# A nanobody against an Acinetobacter STN domain-containing protein

Target, an STN domain-containing protein from Acinetobacter: MKKLACVLLLSLMATNTFAMPEYRTEMQERLKASKKLSFDFESGIAVGRVLGLFENYFGNINIIYDPKVDQDKEITIDTGFNNGLVTFEKVLHRANLQYQVVGPNTIKILPK

Starting nanobody (VHH): QVQLQESGGGLVQSGGSLRLSCAASRNINSLVLTGWYRQAPGNQRELVASILREGFTVYVDSVKGRFTISRDIAENTVYLQMNSLNPEDTAVYYCKGVHSLSRNSPAYWGKGTQVTVSS

The two are predicted to dock like this:
């Protein structure tokens, strides 16, 4: 119990950031308020790179990753001109990923 | 530390073209992301275009199709080709570079170059 329970608790604590749904609508509104962007990557680019560009563009949003997410997975994508929320969701859909808002400024990326 | 110096601004008629240059004091490949921002009087500084070290580009909707960002690694320079200019493009244009996409990475900024588009 002690060693196994300790490993399980540490594993659960390391992977458990809880969704905070009270911040989800506000985060979505912040992403919608952006100027329209276009990500048009015809050759493969790592999804972690694309999400890093997104994080850098907003500057006030922290993106964290579930350990199961393969940040090196390459995608091609043409998002068209869209606000930050639509652009973000298109990137995640293309990469077969989803997200939770886990803080007032923090988005966690998760596998589908 | 990287110093960035813009040049190529000036006065141009509506419909005209300008090419901005941003010369870096060190190897531009040490910058993961470089880009152009602009600021009109009374407004906040806003993104225009950016380019990853790998060559992938991002544009805002108001400039895509008219502006092209590019790099010349041998010259340590980032360019912004601006075509079909209109008076709404009038602003001070700034070059920005970062060593990392991390939100904690310090940004290097040039001093800016004025672009004025007359009607």
């Amino acid at each position: 119990m002690k060693k196994l329970a300790c490993v399980l608790l540490l594993s659960l604590m390391a992977t458990n950031t809880f969704a905070m749904p009270e911040y989800r609508t506000e985060m979505q509104e912040r992403l919608k308020a952006s100027k329209k962007l276009s990500f048009d990557f015809e050759s493969g680019i790592a999804v972690g790179r694309v999400l890093g560009l997104f994080e850098n563009y907003f500057g006030n949003i922290n993106i964290i990753y579930d350990p199961k997410v393969d940040q090196d997975k390459e995608i091609t994508i043409d998002t068209g001109f869209n606000n930050g929320l639509v652009t973000f969701e298109k990137v995640l859909h293309r990469a077969n990923l989803q997200y939770q808002v886990v803080g007032p400024n923090t988005i966690k990326i998760l596998p589908k | 530390q990287v110093q960035l110096q813009e040049s190529g601004g000036g006065l141009v008629q509506s419909g005209g073209s300008l090419r901005l240059s941003c010369a870096a004091s060190r190897n531009i490949n040490s910058l993961v992301l470089t880009g152009w921002y602009r600021q009109a009087p009374g407004n906040q500084r806003e993104l225009v275009a950016s380019i990853l070290r790998e060559g992938f580009t991002v544009y805002v909707d108001s400039v895509k199709g008219r502006f092209t960002i590019s790099r010349d690694i041998a010259e340590n320079t980032v360019y912004l080709q601006m075509n079909s200019l209109n008076p709404e493009d009038t602003a001070v244009y700034y070059c920005k570079g970062v060593h990392s996409l991390s939100r904690n990475s310090p940004a290097y900024w040039g001093k800016g170059t004025q672009v004025t588009v007359s009607s």

The site combined a helical face of the target, including R49, L53, N56 and Y57, with loop residues between K35 and I45, F81 on another loop, and N62 on a strand. The nanobody's CDR1 and CDR3 reached the helical face, CDR2 spanned that face and the neighbouring loop, and framework residues met K35, Y57 and F81. Numbering is sequential along each chain and follows no antibody scheme.

All structures and effects described here came from prediction rather than measurement, and real binding may differ. Each step edited the working design, the best so far, which at first was the starting nanobody.

## CDR2 and its neighbours over the loop and helical face

In step 1, the predicted affinity conferred by F56Y trailed that of the working design. The binder's F56, in CDR2, lay against target F41, S43 and I45. Tyrosine kept that packing and added a hydrogen bond to the backbone of target G44. In CDR3, binder R103 picked up target N60 while binder L101 lost target N56. These contacts did not clearly explain the decline, but an extra hydrogen bond was evidently no guarantee of a gain.

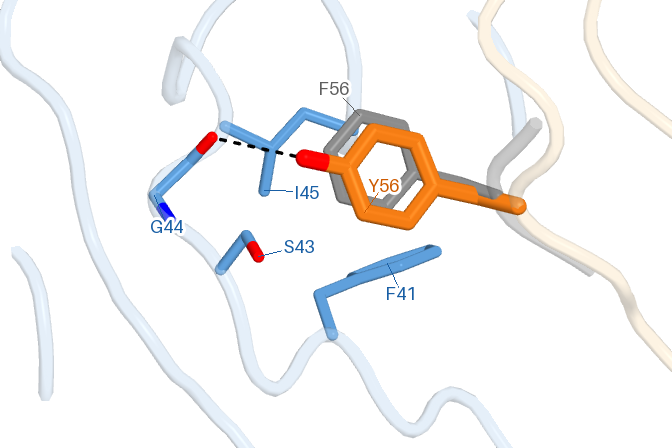
F56Y beside target F41, S43, G44 and I45, with the old side chain gray, the new one orange and the target's residues blue. Throughout, dashed lines are the polar contacts of just the one model drawn; the text counts only contacts that most of the models share.

Given L33K and L52Y in step 2, the variant was expected to fall far short of the working design. Both binder leucines, L33 in CDR1 and L52 in CDR2, had rested on target L53, and without them the nanobody could not be placed reliably. A charge and a larger, hydroxyl-bearing ring could each be awkward on that hydrophobic spot, so the blame could not be divided.

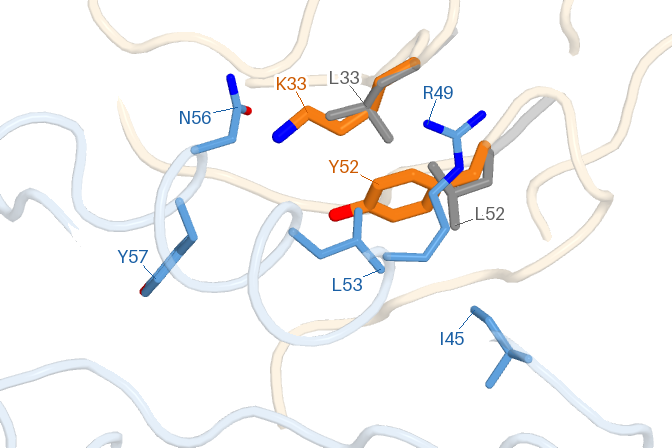
L52Y and L33K, laid onto the earlier design's pose, near target I45, R49, L53, N56 and Y57.

The variant in step 3, L52F with S100G, was predicted to be a much weaker binder and had no dependable pose. Binder S100, in CDR3, had only grazed target N56, though glycine could have loosened the loop. Phenylalanine kept position 52 hydrophobic, but its flat ring may have fitted target L53 less well than leucine did.

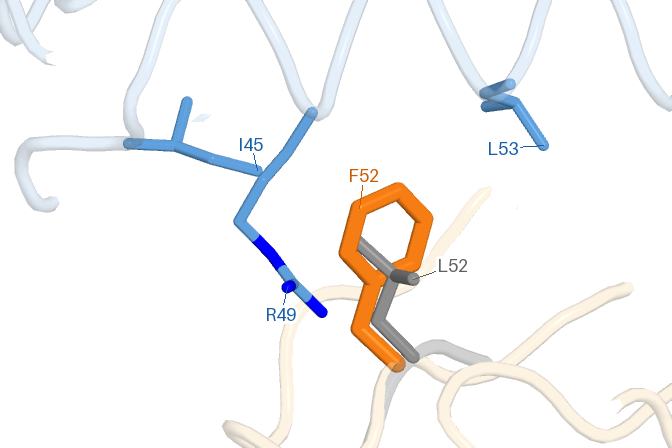
L52F near target I45, R49 and L53.

With L52W and L101Y in step 4, predicted binding weakened sharply. Binder L101 had covered target G52, L53 and N56, so both edits put large rings where leucines had met target L53. Crowding was a plausible cause, but no trustworthy pose remained to show it.

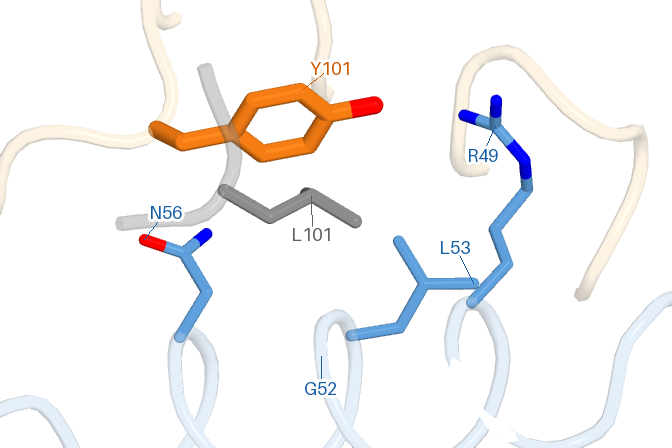
L101Y near target R49, G52, L53 and N56.

In step 5, F56I and K96R together conferred a lower computed affinity than the working design had. Isoleucine still touched target F41 and I45 but no longer reached S43. At the base of CDR3, arginine formed a hydrogen bond to target N56, which the lysine had hardly met, and binder E54 gained packing on target R49. The lost ring may have outweighed these additions, although neither edit was isolated.

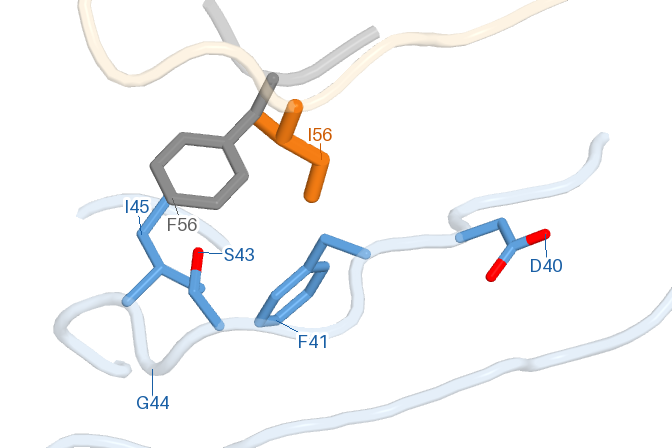
F56I beside target D40, F41, S43, G44 and I45.

## The helical face and the adjoining strand

Given L101E and R103E in step 6, the variant was expected to bind far less well than the working design, and no reliable complex emerged. Binder R103 had lain against target N62 and hydrogen-bonded to it. The edits replaced a hydrophobic contact and a positive charge with acids near target E55, so charge repulsion and the cost of burying a carboxylate were both possible causes.

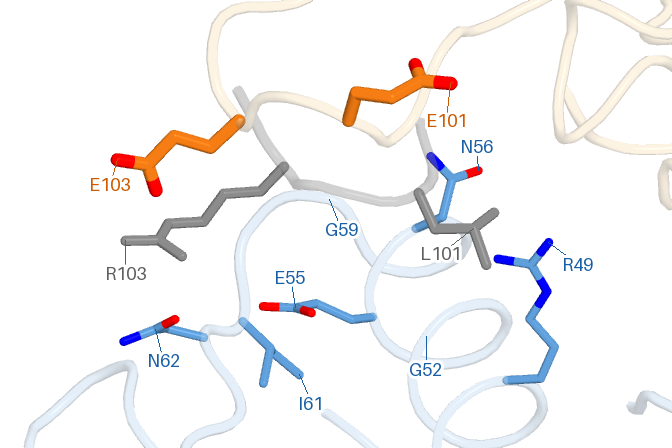
L101E and R103E, laid onto the earlier design's pose, near target R49, G52, E55, N56 and N62.

As a variant of the working design, L33M in step 7 was modelled as a far weaker binder. The leucine's contact with target L53 gave way to an uncertain placement of the whole nanobody. Methionine is similarly hydrophobic but longer, unbranched and more flexible, which suggested that this CDR1 position depended on leucine's shape as well as its greasiness.

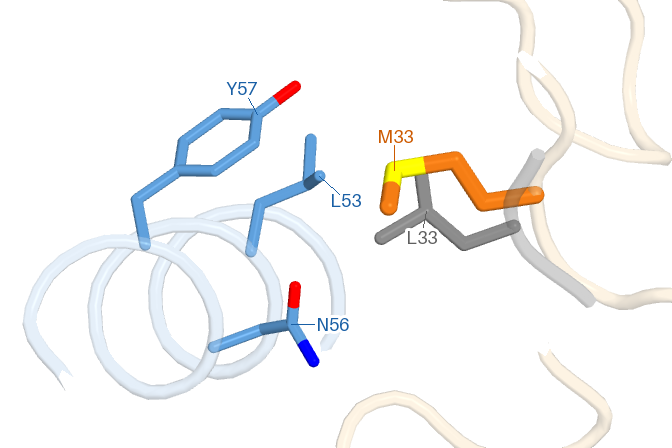
L33M near target L53, N56 and Y57.

With L101Y alone in step 8, computed binding fell steeply, again without a credible pose. This edit was therefore damaging even without the L52W that accompanied it in step 4. Target G52 has no side chain and lets a partner come close to the helix, and leucine probably fitted that shallow surface in a way tyrosine could not. None of the edits so far had been kept.

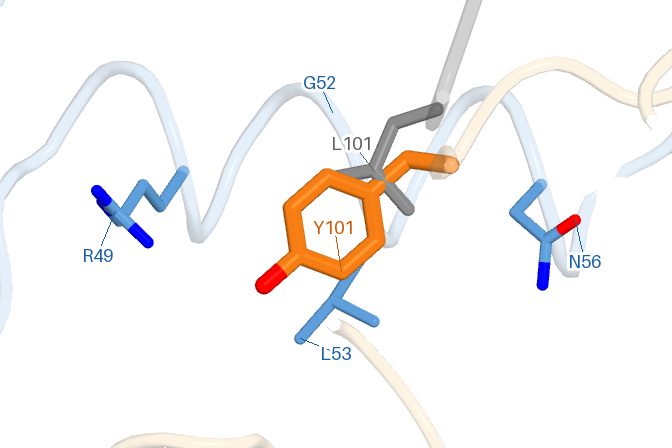
L101Y near target R49, G52, L53 and N56.

## Around target R49, from CDR2 and CDR3

In step 9, the predicted affinity conferred by R53D and F56H exceeded that of the working design, and both edits were carried forward. Binder R53 had sat close to the like charge of target R49. Aspartate turned that into a salt bridge, beside the one binder E54 already made. Binder E54 and L101 also gained packing on R49, while L101 lost target N56.

Histidine at position 56 kept target F41 and I45, gave up the packing on S43, and hydrogen-bonded to the G44 backbone. Tyrosine had made that bond without a net benefit, so the charge reversal seemed the likelier source of the gain, though the pairing left this unproven.

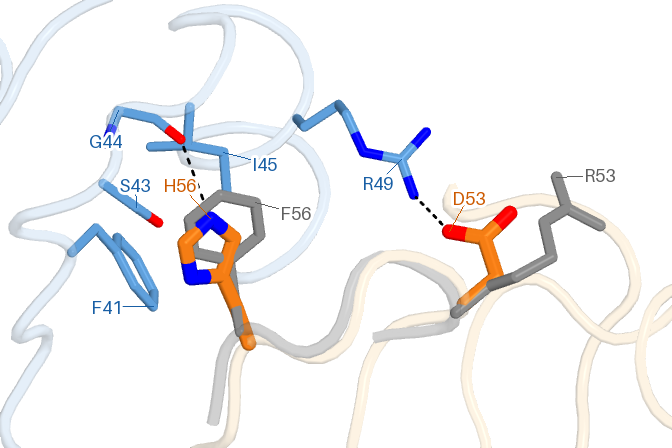
F56H and R53D beside target F41, S43, G44, I45 and R49.

Given S50L and L101Q in step 10, the variant was expected to fall well below the new working design, and its placement was unreliable. Binder S50, in CDR2, had made no consistent target contact, whereas L101 now lay on target R49 and G52. A polar amide may have served that surface poorly, or the larger leucine at position 50 may have disturbed the nanobody's own packing.

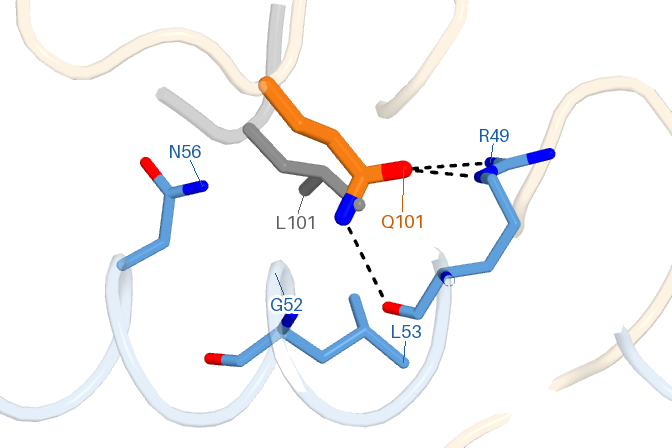
L101Q near target R49, G52, L53 and N56.

The variant in step 11, D53N with R103T, was predicted to be about as effective a binder as the working design and was not adopted. Asparagine reduced the salt bridge with target R49 to a hydrogen bond, and binder E54 and L101 lost their packing on that arginine. In the working design, binder R103 lay on target E55 and N62. Threonine gave up N62 but kept the E55 packing and hydrogen-bonded to E55 and the backbone of target I61. A loss at one site may have cancelled a gain at the other.

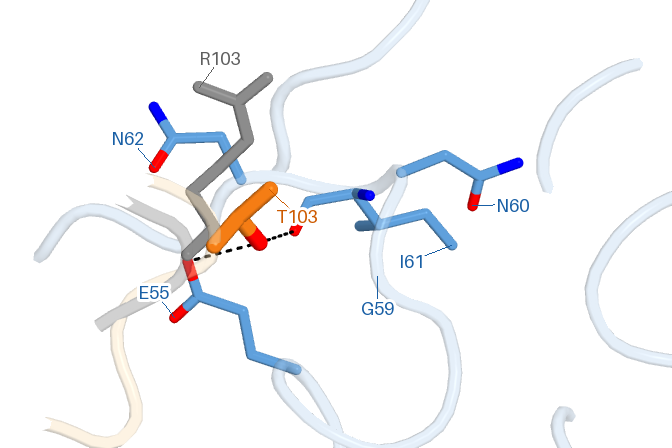
R103T beside target E55, G59, N60, I61 and N62.

With E54H and L101V in step 12, predicted binding dropped greatly and no convincing pose was found. Histidine removed the CDR2 acid that had both lain against target R49 and paired with its charge. Valine, shorter than leucine, may have been unable to reach target R49 and G52. Either loss could have been responsible.

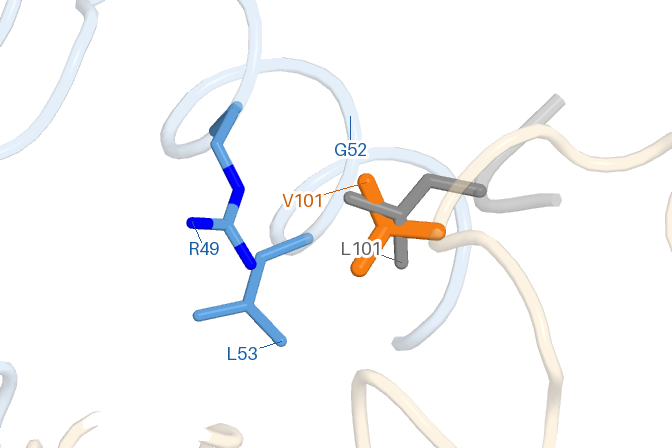
L101V near target R49, G52 and L53.

In step 13, the computed affinity conferred by L52I lagged far behind that of the working design. Leucine had packed against target L53, but isoleucine only brushed I45, R49 and L53. Binder E54 also lost its packing and salt bridge with target R49, although binder Y59 gained a backbone hydrogen bond with target S38. Moving the branch point apparently unseated this part of CDR2. Along with the aromatic variants, this pointed to a need for leucine's particular shape.

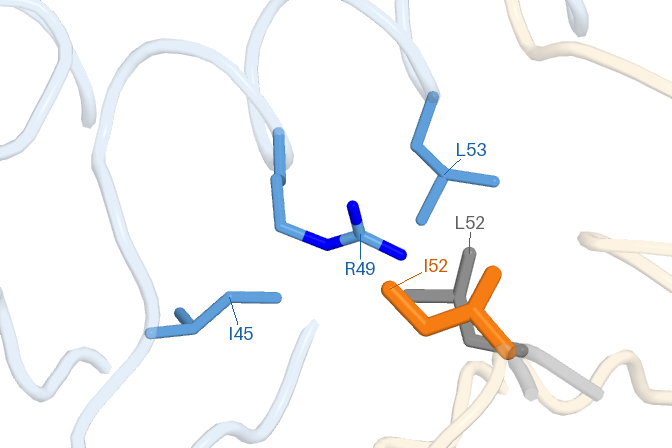
L52I beside target I45, R49 and L53.

## The flanks of the site

Given E54Y and R103E in step 14, the variant was expected to bind much more weakly than the working design, and it could not be positioned with confidence. Tyrosine could not replace the glutamate's salt bridge to target R49, and the new acid at position 103 would have faced target E55. Both changes looked electrostatically unfavorable, but their effects could not be separated.

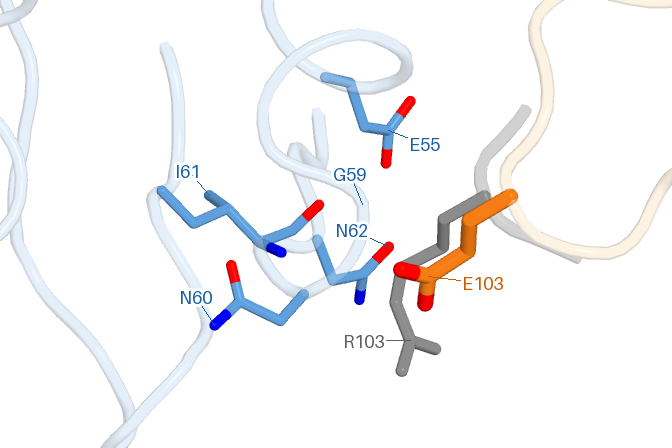
R103E near target E55, G59, N60, I61 and N62.

As a variant of the working design, Y59R in step 15 was a weaker binder in the prediction. By now the CDR2 tyrosine only skimmed target L37, S38 and F81. With arginine, main-chain hydrogen bonds joined binder 59 to target S38 and binder D61 to target K36, while binder H56 lost its bond to target G44. The new bonds needed no arginine side chain, and the contacts gave no clear reason for the net loss.

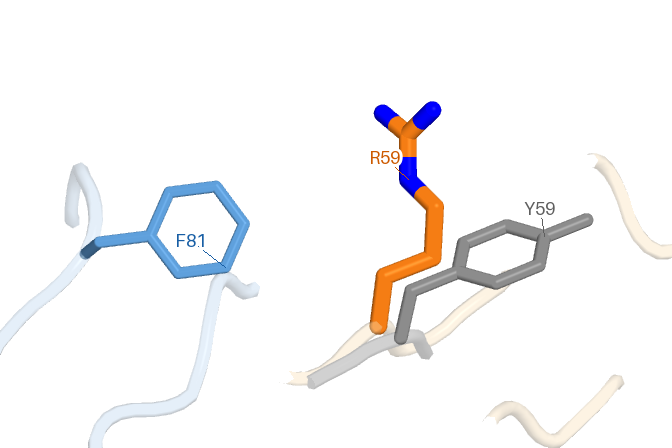
Y59R near target F81.

With R103H in step 16, predicted binding improved, and the edit was kept. Arginine had simply rested on target E55 and N62. Histidine packed against E55, I61 and N62, hydrogen-bonded to E55 and N62, and added a backbone hydrogen bond with E55. Its compact ring, able to donate and accept hydrogen bonds, seemed to suit this polar edge better than the long arginine. Threonine had also engaged E55, but without reaching N62.

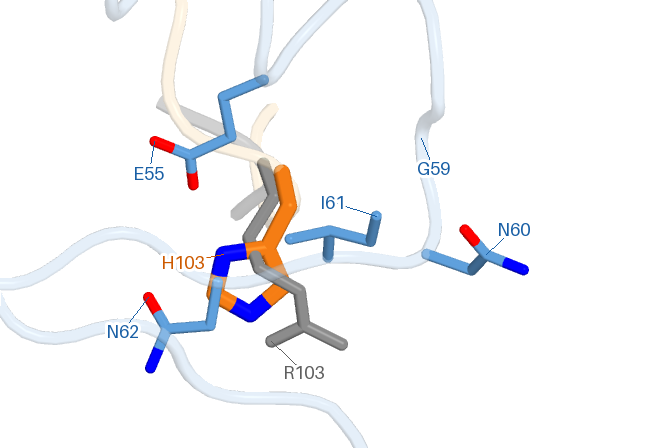
R103H beside target E55, G59, N60, I61 and N62.

## What the target wants

The best design carried R53D, F56H and R103H. It was predicted to bind far better than the starting nanobody, with moderate confidence in the modelled interface.

Final nanobody: QVQLQESGGGLVQSGGSLRLSCAASRNINSLVLTGWYRQAPGNQRELVASILDEGHTVYVDSVKGRFTISRDIAENTVYLQMNSLNPEDTAVYYCKGVHSLSHNSPAYWGKGTQVTVSS

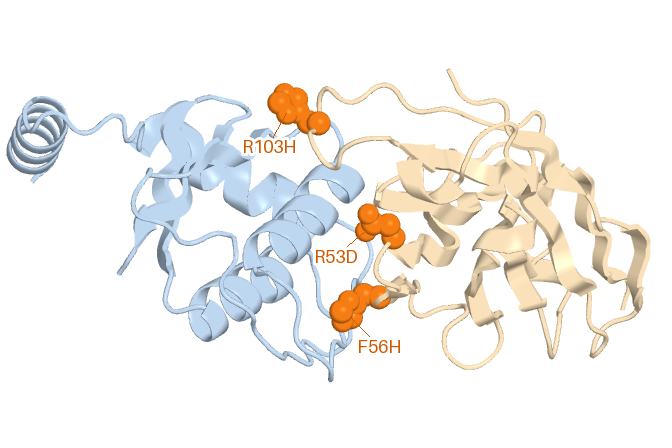
The whole final complex, with the target pale blue, the binder pale orange and the side chains that differ from the start as orange spheres.

The predictions favored leucine at binder positions 33 and 52, against target L53, and at 101, over target G52. Every variant that replaced any of these fared far worse, and L33M, L52I and L101Y each did so alone. Even conservative swaps are best avoided there.

Around this core, the predictions favored acids at binder 53 and 54 facing target R49, though the evidence came from paired edits. At 103 they favored histidine against target E55, I61 and N62, and glutamate appeared only in much weaker variants. Position 56 seemed to want a ring on target F41 and I45, with phenylalanine preferred to tyrosine. The final histidine also hydrogen-bonded to target S43, but its own contribution was never isolated.

At the rim, tyrosine was preferred to arginine at binder 59. Binder V58 lay on target F39 and F41, while in the framework E46 paired with target K35, L47 met Y57, and D61 and K64 met F81, all of them untested. Overall, the predictions favored preserving the leucine fit and matching the charges around it, and additional hydrogen bonds alone did not ensure a better design.